# Mutations in an antibody Fv modelled against an EfeO-type cupredoxin-like domain

The target was an EfeO-type cupredoxin-like domain-containing protein from a Thermoleophilaceae bacterium: MRRLLPVLWVVLAALAGCGGDDPPTRTVRVGAGEPVRVSGSEYTFDPGRIIVAGGPARLRVTLDNQGDLAHNIKVLDGDAEIGGLSSFPAGEERTTTVAVEPGRYRLVCTVADHEELGMEGELEVRP

The starting Fv was: VH: QVQLVQSGAEVKKPGSSVKVSCKASGGTFRSGSYSWVRQAPGQGLEWMGGILPRRGTTNYAQKFQGRVTITADESTSTAYMELSSLRSEDTAVYYCARLEAVPTSGGGRYKQPRLIWGQGTTVTVSS VL: QSALTQPASVSASPGQSITISCTGTSSDIGEDNFVSWYQQHPGKAPKLLIFDNSVRPSGVSHRFSGSKSGNTASLTISGLQAEDEADYYCSSITRSRKRVFGTGTKVTVL

The site centred on the target's acidic stretch from Asp113 to Glu120, flanked by Tyr43 and the loop around Asp68. Binder residues are labelled HC (heavy chain) or LC (light chain) and numbered sequentially along each chain; unlabelled residues are the target's.

Nothing was measured in the lab: every structure and effect was computed. Each mutant was built on and compared with the incumbent, the best design so far.

## 1. Mutations at HC 54, HC 112 and LC 52

HC Arg54 to Lys, HC Gln112 to Met and LC Asp52 to Leu were combined. The original residues had, respectively, bound Glu120 and the Glu116 backbone, grazed Tyr43, and hydrogen-bonded to His114. The modelled interaction was essentially unchanged, and the incumbent stayed. HC Lys54 paired with Asp22, LC Leu52 rested against Ala112, and HC Met112 found no lasting partner. Gains and losses may have cancelled.

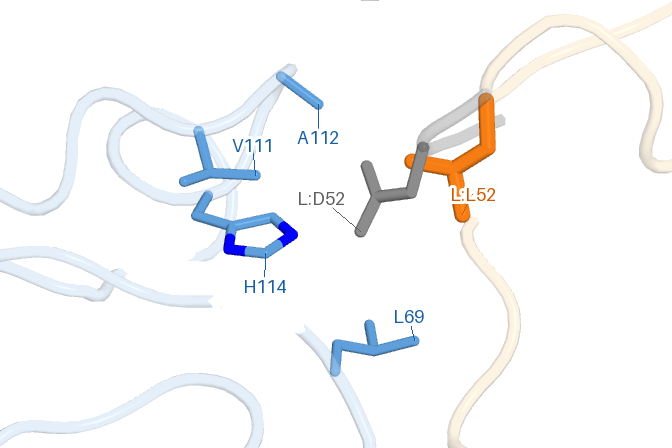
LC Asp52 to Leu near Ala112 and His114, with the old side chain gray, the new one orange and target residues blue. These views use one predicted model apiece and draw its polar contacts as dashes; the description keeps to bonds found in a majority of the models.

## 2. Mutations at HC 33, LC 32 and LC 99

This mutant carried HC Ser33 to Arg, LC Asp32 to Gln and LC Arg99 to Tyr, replacing contacts with Glu116, Ser86 and Ser87, and Asp113, respectively. The combination was expected to hurt and was dropped. In a shifted pose, HC Arg33 formed a salt bridge with Glu116, but LC Gln32 lost the serines and LC Tyr99 offered Asp113 only a hydrogen bond. HC Arg55 also left Glu120, so the losses probably outweighed the gain.

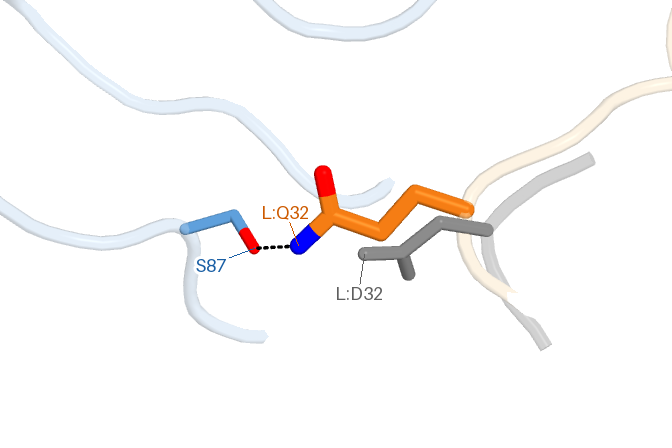
LC Asp32 to Gln near Ser87, with the old binder laid onto the new pose.

## 3. Mutation at HC 101

HC Ala101 to Tyr enlarged a residue that lay against Tyr43. The modelled interaction became much weaker, and the mutant was discarded. No reliable pose emerged; the ring may have been too bulky for the space.

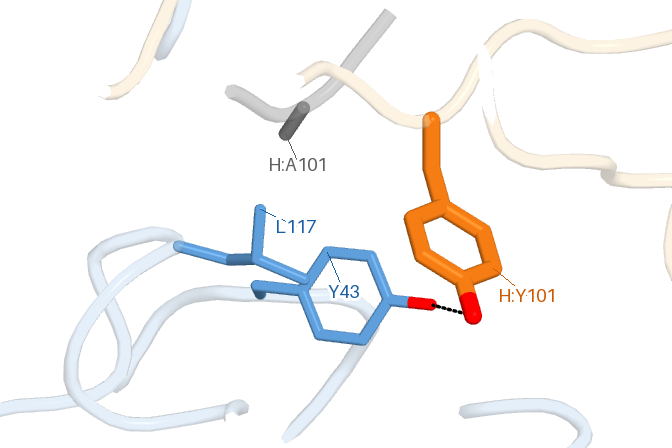
HC Ala101 to Tyr near Tyr43 and Leu117.

## 4. Mutations at HC 111, HC 113 and LC 97

HC Lys111 to Tyr and HC Pro113 to Tyr altered residues touching Tyr43 and Leu117, while LC Arg97 to Asn replaced a partner of Asp79 and Glu115. The set was expected to hurt badly and was rejected. Without a dependable pose, added bulk and lost positive charge could not be separated as causes.

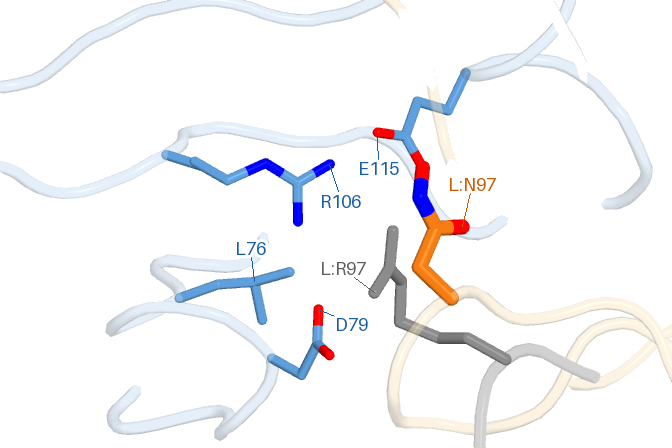
LC Arg97 to Asn near Leu76, Asp79, Arg106 and Glu115.

## 5. Mutations at HC 100, LC 93 and LC 99

HC Glu100 to Leu, LC Ile93 to Asn and LC Arg99 to Lys changed residues that had, respectively, brushed Leu117, covered Ala112 and Asp113, and paired with Asp113. Little effect was predicted, so the incumbent remained. LC Asn93 hydrogen-bonded to Asp113 and the Ala112 backbone, LC Lys99 bridged Asp113 and Glu116, and HC Leu100 stayed peripheral. Keeping the positive charge at LC 99 may have preserved its role.

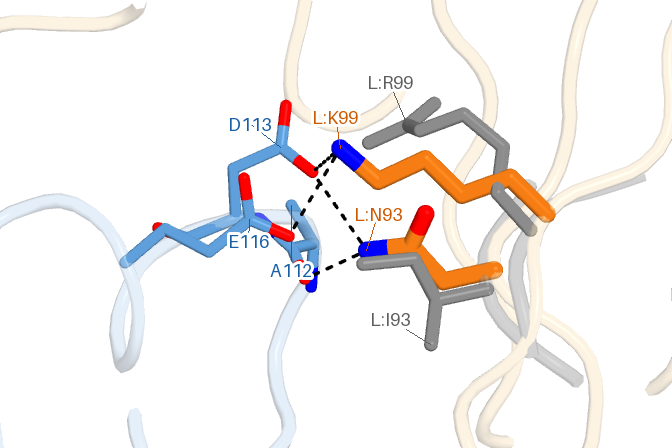
LC Ile93 to Asn and LC Arg99 to Lys near Ala112, Asp113 and Glu116.

## 6. Mutations at HC 54, HC 55 and HC 99

HC Arg54 to Ala and HC Arg55 to Glu replaced both partners of Glu120, and HC Leu99 to Ile reshaped a residue touching Asp113, Glu116 and Leu117. The modelled interaction weakened, and the mutant was set aside. HC Ile99 kept those neighbours, but HC Ala54 lost contact and HC Glu55 put a negative charge beside Glu120. Trading attraction for repulsion was the likely cost.

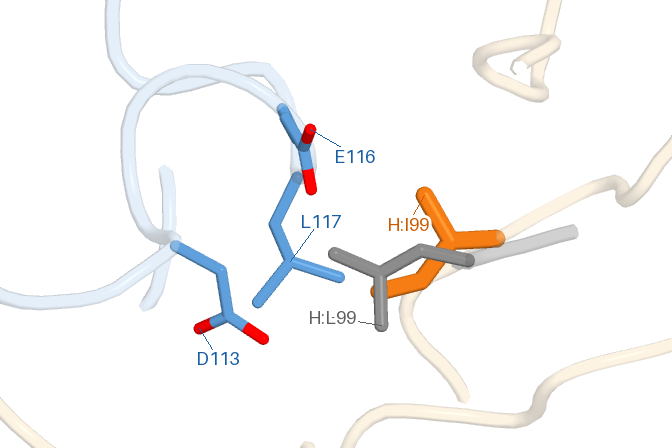
HC Leu99 to Ile near Asp113, Glu116 and Leu117.

## 7. Mutation at HC 110

HC Tyr110 to Thr replaced a ring lying against Gly67 and Asp68. This was expected neither to help nor to hurt, and was not kept. The threonine hydrogen-bonded to Asp68, perhaps offsetting the lost packing.

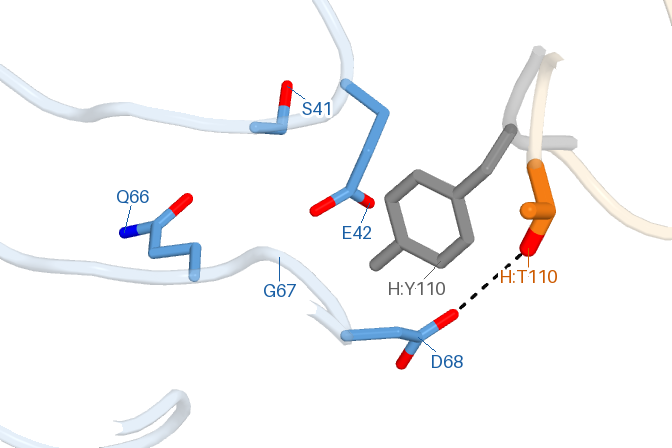
HC Tyr110 to Thr near Glu42, Gln66, Gly67 and Asp68.

## 8. Mutation at LC 93

LC Ile93 to Asn was tested alone, at the contact with Ala112 and Asp113. The incumbent stayed, as the modelled interaction hardly moved. Asparagine again hydrogen-bonded to both residues, while LC Arg97 lost its bridge to Asp79. Neutral polar contacts here seemed worth about as much as hydrophobic packing.

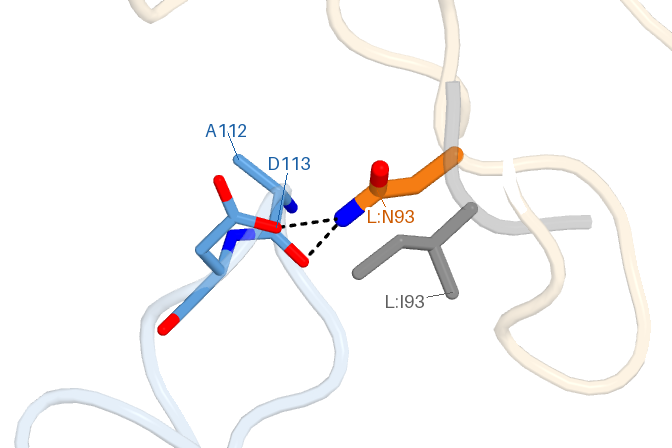
LC Ile93 to Asn near Ala112 and Asp113.

## 9. Mutation at LC 93

LC Ile93 to Lys changed the same residue over Ala112 and Asp113. The modelled interaction grew stronger, and this mutant became the incumbent. Lysine formed salt bridges with Glu115 and Glu116. Its charge and reach, which isoleucine and asparagine lacked, probably suited this acidic helix.

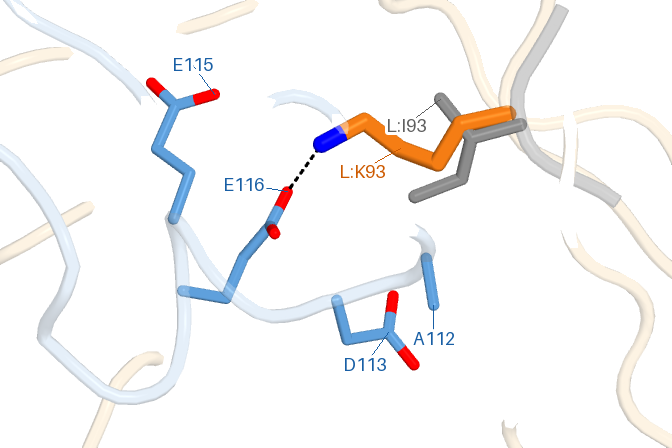
LC Ile93 to Lys near Ala112, Asp113, Glu115 and Glu116.

## 10. Mutations at HC 55, HC 101 and HC 111

HC Arg55 to His, HC Ala101 to Trp and HC Lys111 to His came together. In the incumbent, the arginine bridged Glu120 and Glu122, the alanine touched Tyr43, and the lysine contacted Tyr43 and Asp22. A far weaker modelled interaction ruled the mutant out. HC Trp101 lay against Tyr43 and Leu117, while the histidines made hydrogen bonds, to Glu120 and Tyr43, but no salt bridges. Lost charge and crowding were both plausible causes.

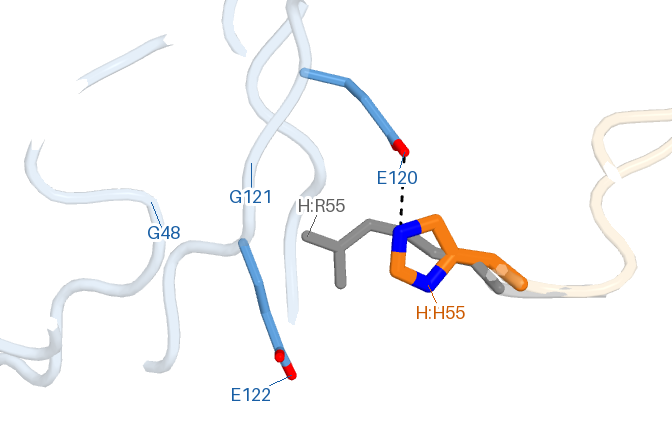
HC Arg55 to His near Glu120 and Glu122.

## 11. Mutations at HC 99, HC 101 and LC 98

HC Leu99 to Asn and HC Ala101 to Pro altered contacts with Asp113, Leu117 and Tyr43; LC Lys98 to Asn changed a residue with no steady partner. Together they were expected to hurt severely and were not retained. HC Asn99 kept only Leu117, HC Pro101 touched Tyr43 and Leu117, and LC Asn98 stayed clear. HC contacts with Glu116 and Glu122 also disappeared. A polar group against Leu117, or a proline-constrained loop, may have unsettled the fit.

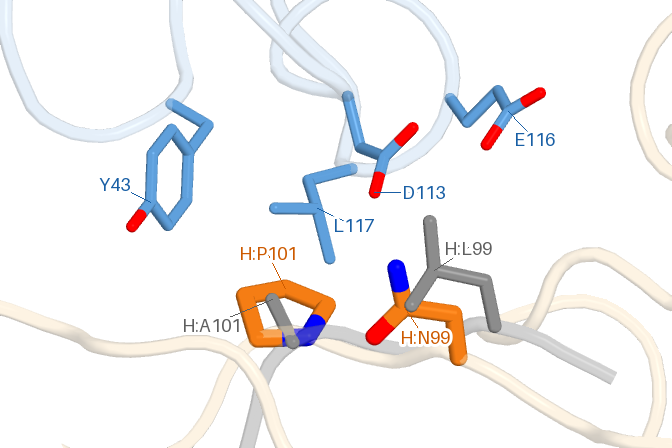
HC Leu99 to Asn and HC Ala101 to Pro near Tyr43, Asp113, Glu116 and Leu117.

## 12. Mutation at HC 33

HC Ser33 to Arg, now alone, replaced a residue hydrogen-bonded to the Glu116 backbone. The mutation was expected to hurt, and serine stayed. Arginine touched Glu116 without that bond or a salt bridge. Mutant 2 had fared worse even with the bridge, suggesting that a small residue fitted better here.

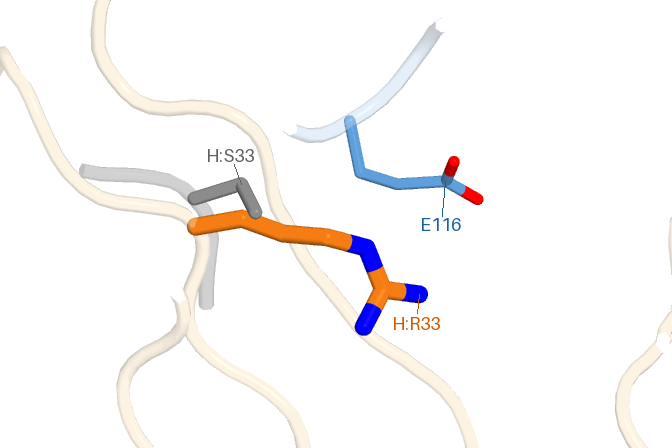
HC Ser33 to Arg near Glu116.

## 13. Mutations at HC 110, LC 95 and LC 97

HC Tyr110 to Arg, LC Arg95 to Ser and LC Arg97 to Lys were combined. The tyrosine now only skimmed Asp68, LC Arg95 had no regular partner, and LC Arg97 bridged Asp79 and Glu115 but sat near the like-charged Arg106. The set was expected to help, and all three were carried forward.

The pose shifted. HC Arg110 formed salt bridges with Glu42 and Asp68 and bound the Gln66 backbone. LC Lys97 hydrogen-bonded to the Thr110 and Ala112 backbones, while LC Ser95 remained unengaged. Reaching a second acidic patch was a plausible benefit, although no mutation was isolated.

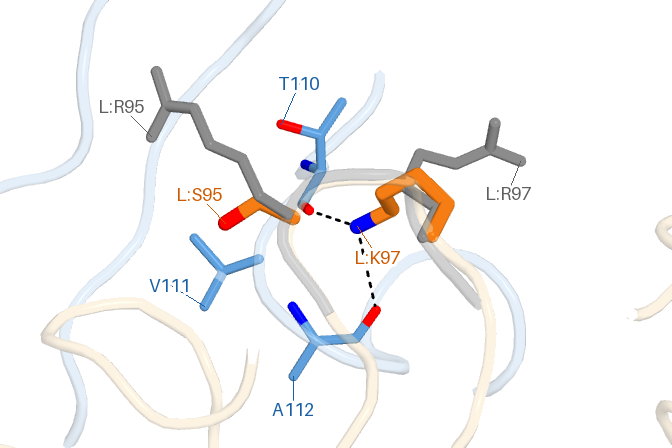
LC Arg97 to Lys and LC Arg95 to Ser near Thr110, Val111 and Ala112, with the old binder laid onto the new pose.

## 14. Mutations at HC 33, HC 54 and HC 99

HC Ser33 to Ile, HC Arg54 to Gln and HC Leu99 to Arg replaced contacts with Glu116, with Glu120 and the helix backbone, and with Asp113 and Leu117, respectively. The modelled interaction weakened sharply, leaving the incumbent in place. No trustworthy pose was found, so crowding, lost charge pairing and a buried arginine were only possible explanations.

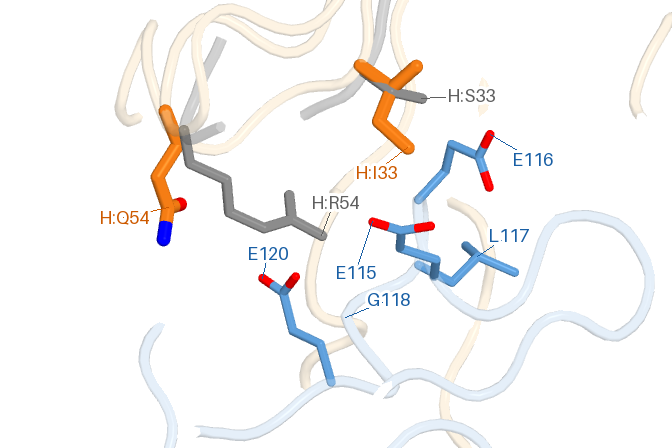
HC Arg54 to Gln and HC Ser33 to Ile near Glu115, Glu116 and Glu120, with the mutant laid onto the earlier pose.

## 15. Mutation at LC 53

LC Asn53 to Asp changed a residue with no persistent target contact. It was expected to make little difference and was not adopted. The aspartate also found no partner, probably lying too far away to matter.

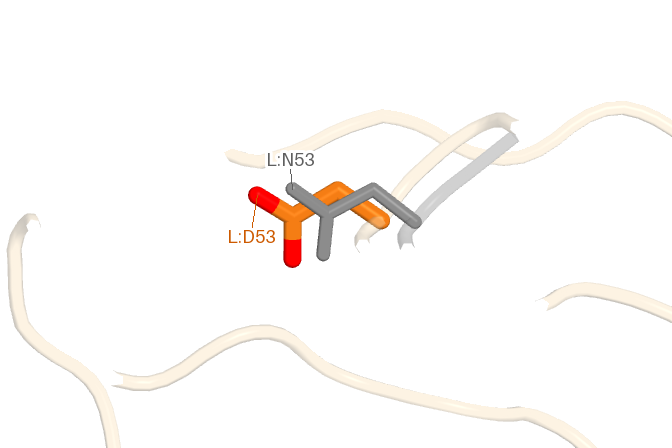
LC Asn53 to Asp, with no target residue close enough to draw.

## 16. Mutation at LC 34

LC Phe34 to Asn replaced a ring touching Leu69, Val111, Ala112 and His114. The modelled interaction strengthened, and the mutation was kept. Asparagine touched only Ala112, but LC Asp32 gained packing against Val111 and a backbone hydrogen bond with Ala112, and LC Asp52 settled against His114. The smaller side chain may have let its neighbours approach.

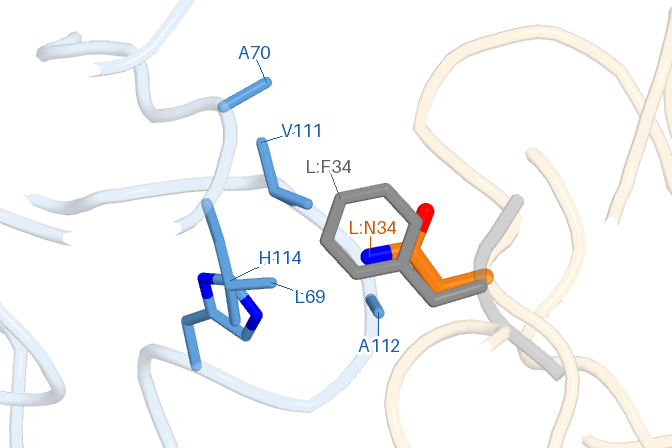
LC Phe34 to Asn near Leu69, Val111, Ala112 and His114.

## Final design and the target's preferences

Mutant 16 was the best overall, with a confidently modelled interface and far stronger predicted binding than the start. It carried HC Tyr110 to Arg, LC Phe34 to Asn, LC Ile93 to Lys, LC Arg95 to Ser and LC Arg97 to Lys.

Its sequence was: VH: QVQLVQSGAEVKKPGSSVKVSCKASGGTFRSGSYSWVRQAPGQGLEWMGGILPRRGTTNYAQKFQGRVTITADESTSTAYMELSSLRSEDTAVYYCARLEAVPTSGGGRRKQPRLIWGQGTTVTVSS VL: QSALTQPASVSASPGQSITISCTGTSSDIGEDNNVSWYQQHPGKAPKLLIFDNSVRPSGVSHRFSGSKSGNTASLTISGLQAEDEADYYCSSKTSSKKRVFGTGTKVTVL

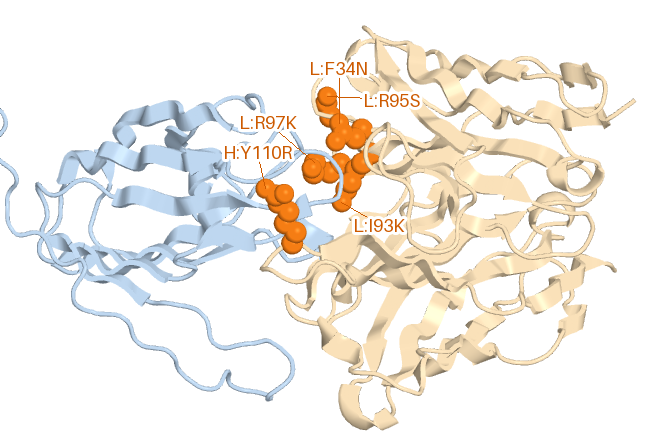
The final complex, with the target pale blue, the binder pale orange and side chains that differ from the start as orange spheres.

The predictions favored long, positive side chains facing the target's carboxylates: HC Arg54 and HC Arg55 at Glu120, HC Arg110 at Glu42 and Asp68, LC Arg99 at Asp113, and LC Lys93, finally at Asp113 and Glu116. LC Lys97 served the backbone around Thr110 and Ala112. Of these, only LC Lys93 was shown to be a predicted gain on its own.

Between the charges, the models favored aliphatic HC Leu99 and small HC Ala101 against Leu117, small HC Ser33 at Glu116, and compact LC Asn34 at Ala112, beside the hydrogen-bonding LC Asp32 and LC Asp52. They argued against bulk at HC 33, HC 101 and LC 34, even when it was positively charged, as at HC 33. Less directly, through combined mutants, they disfavored polar or charged residues at HC 99 and removing or reversing the positive charge opposite Glu120.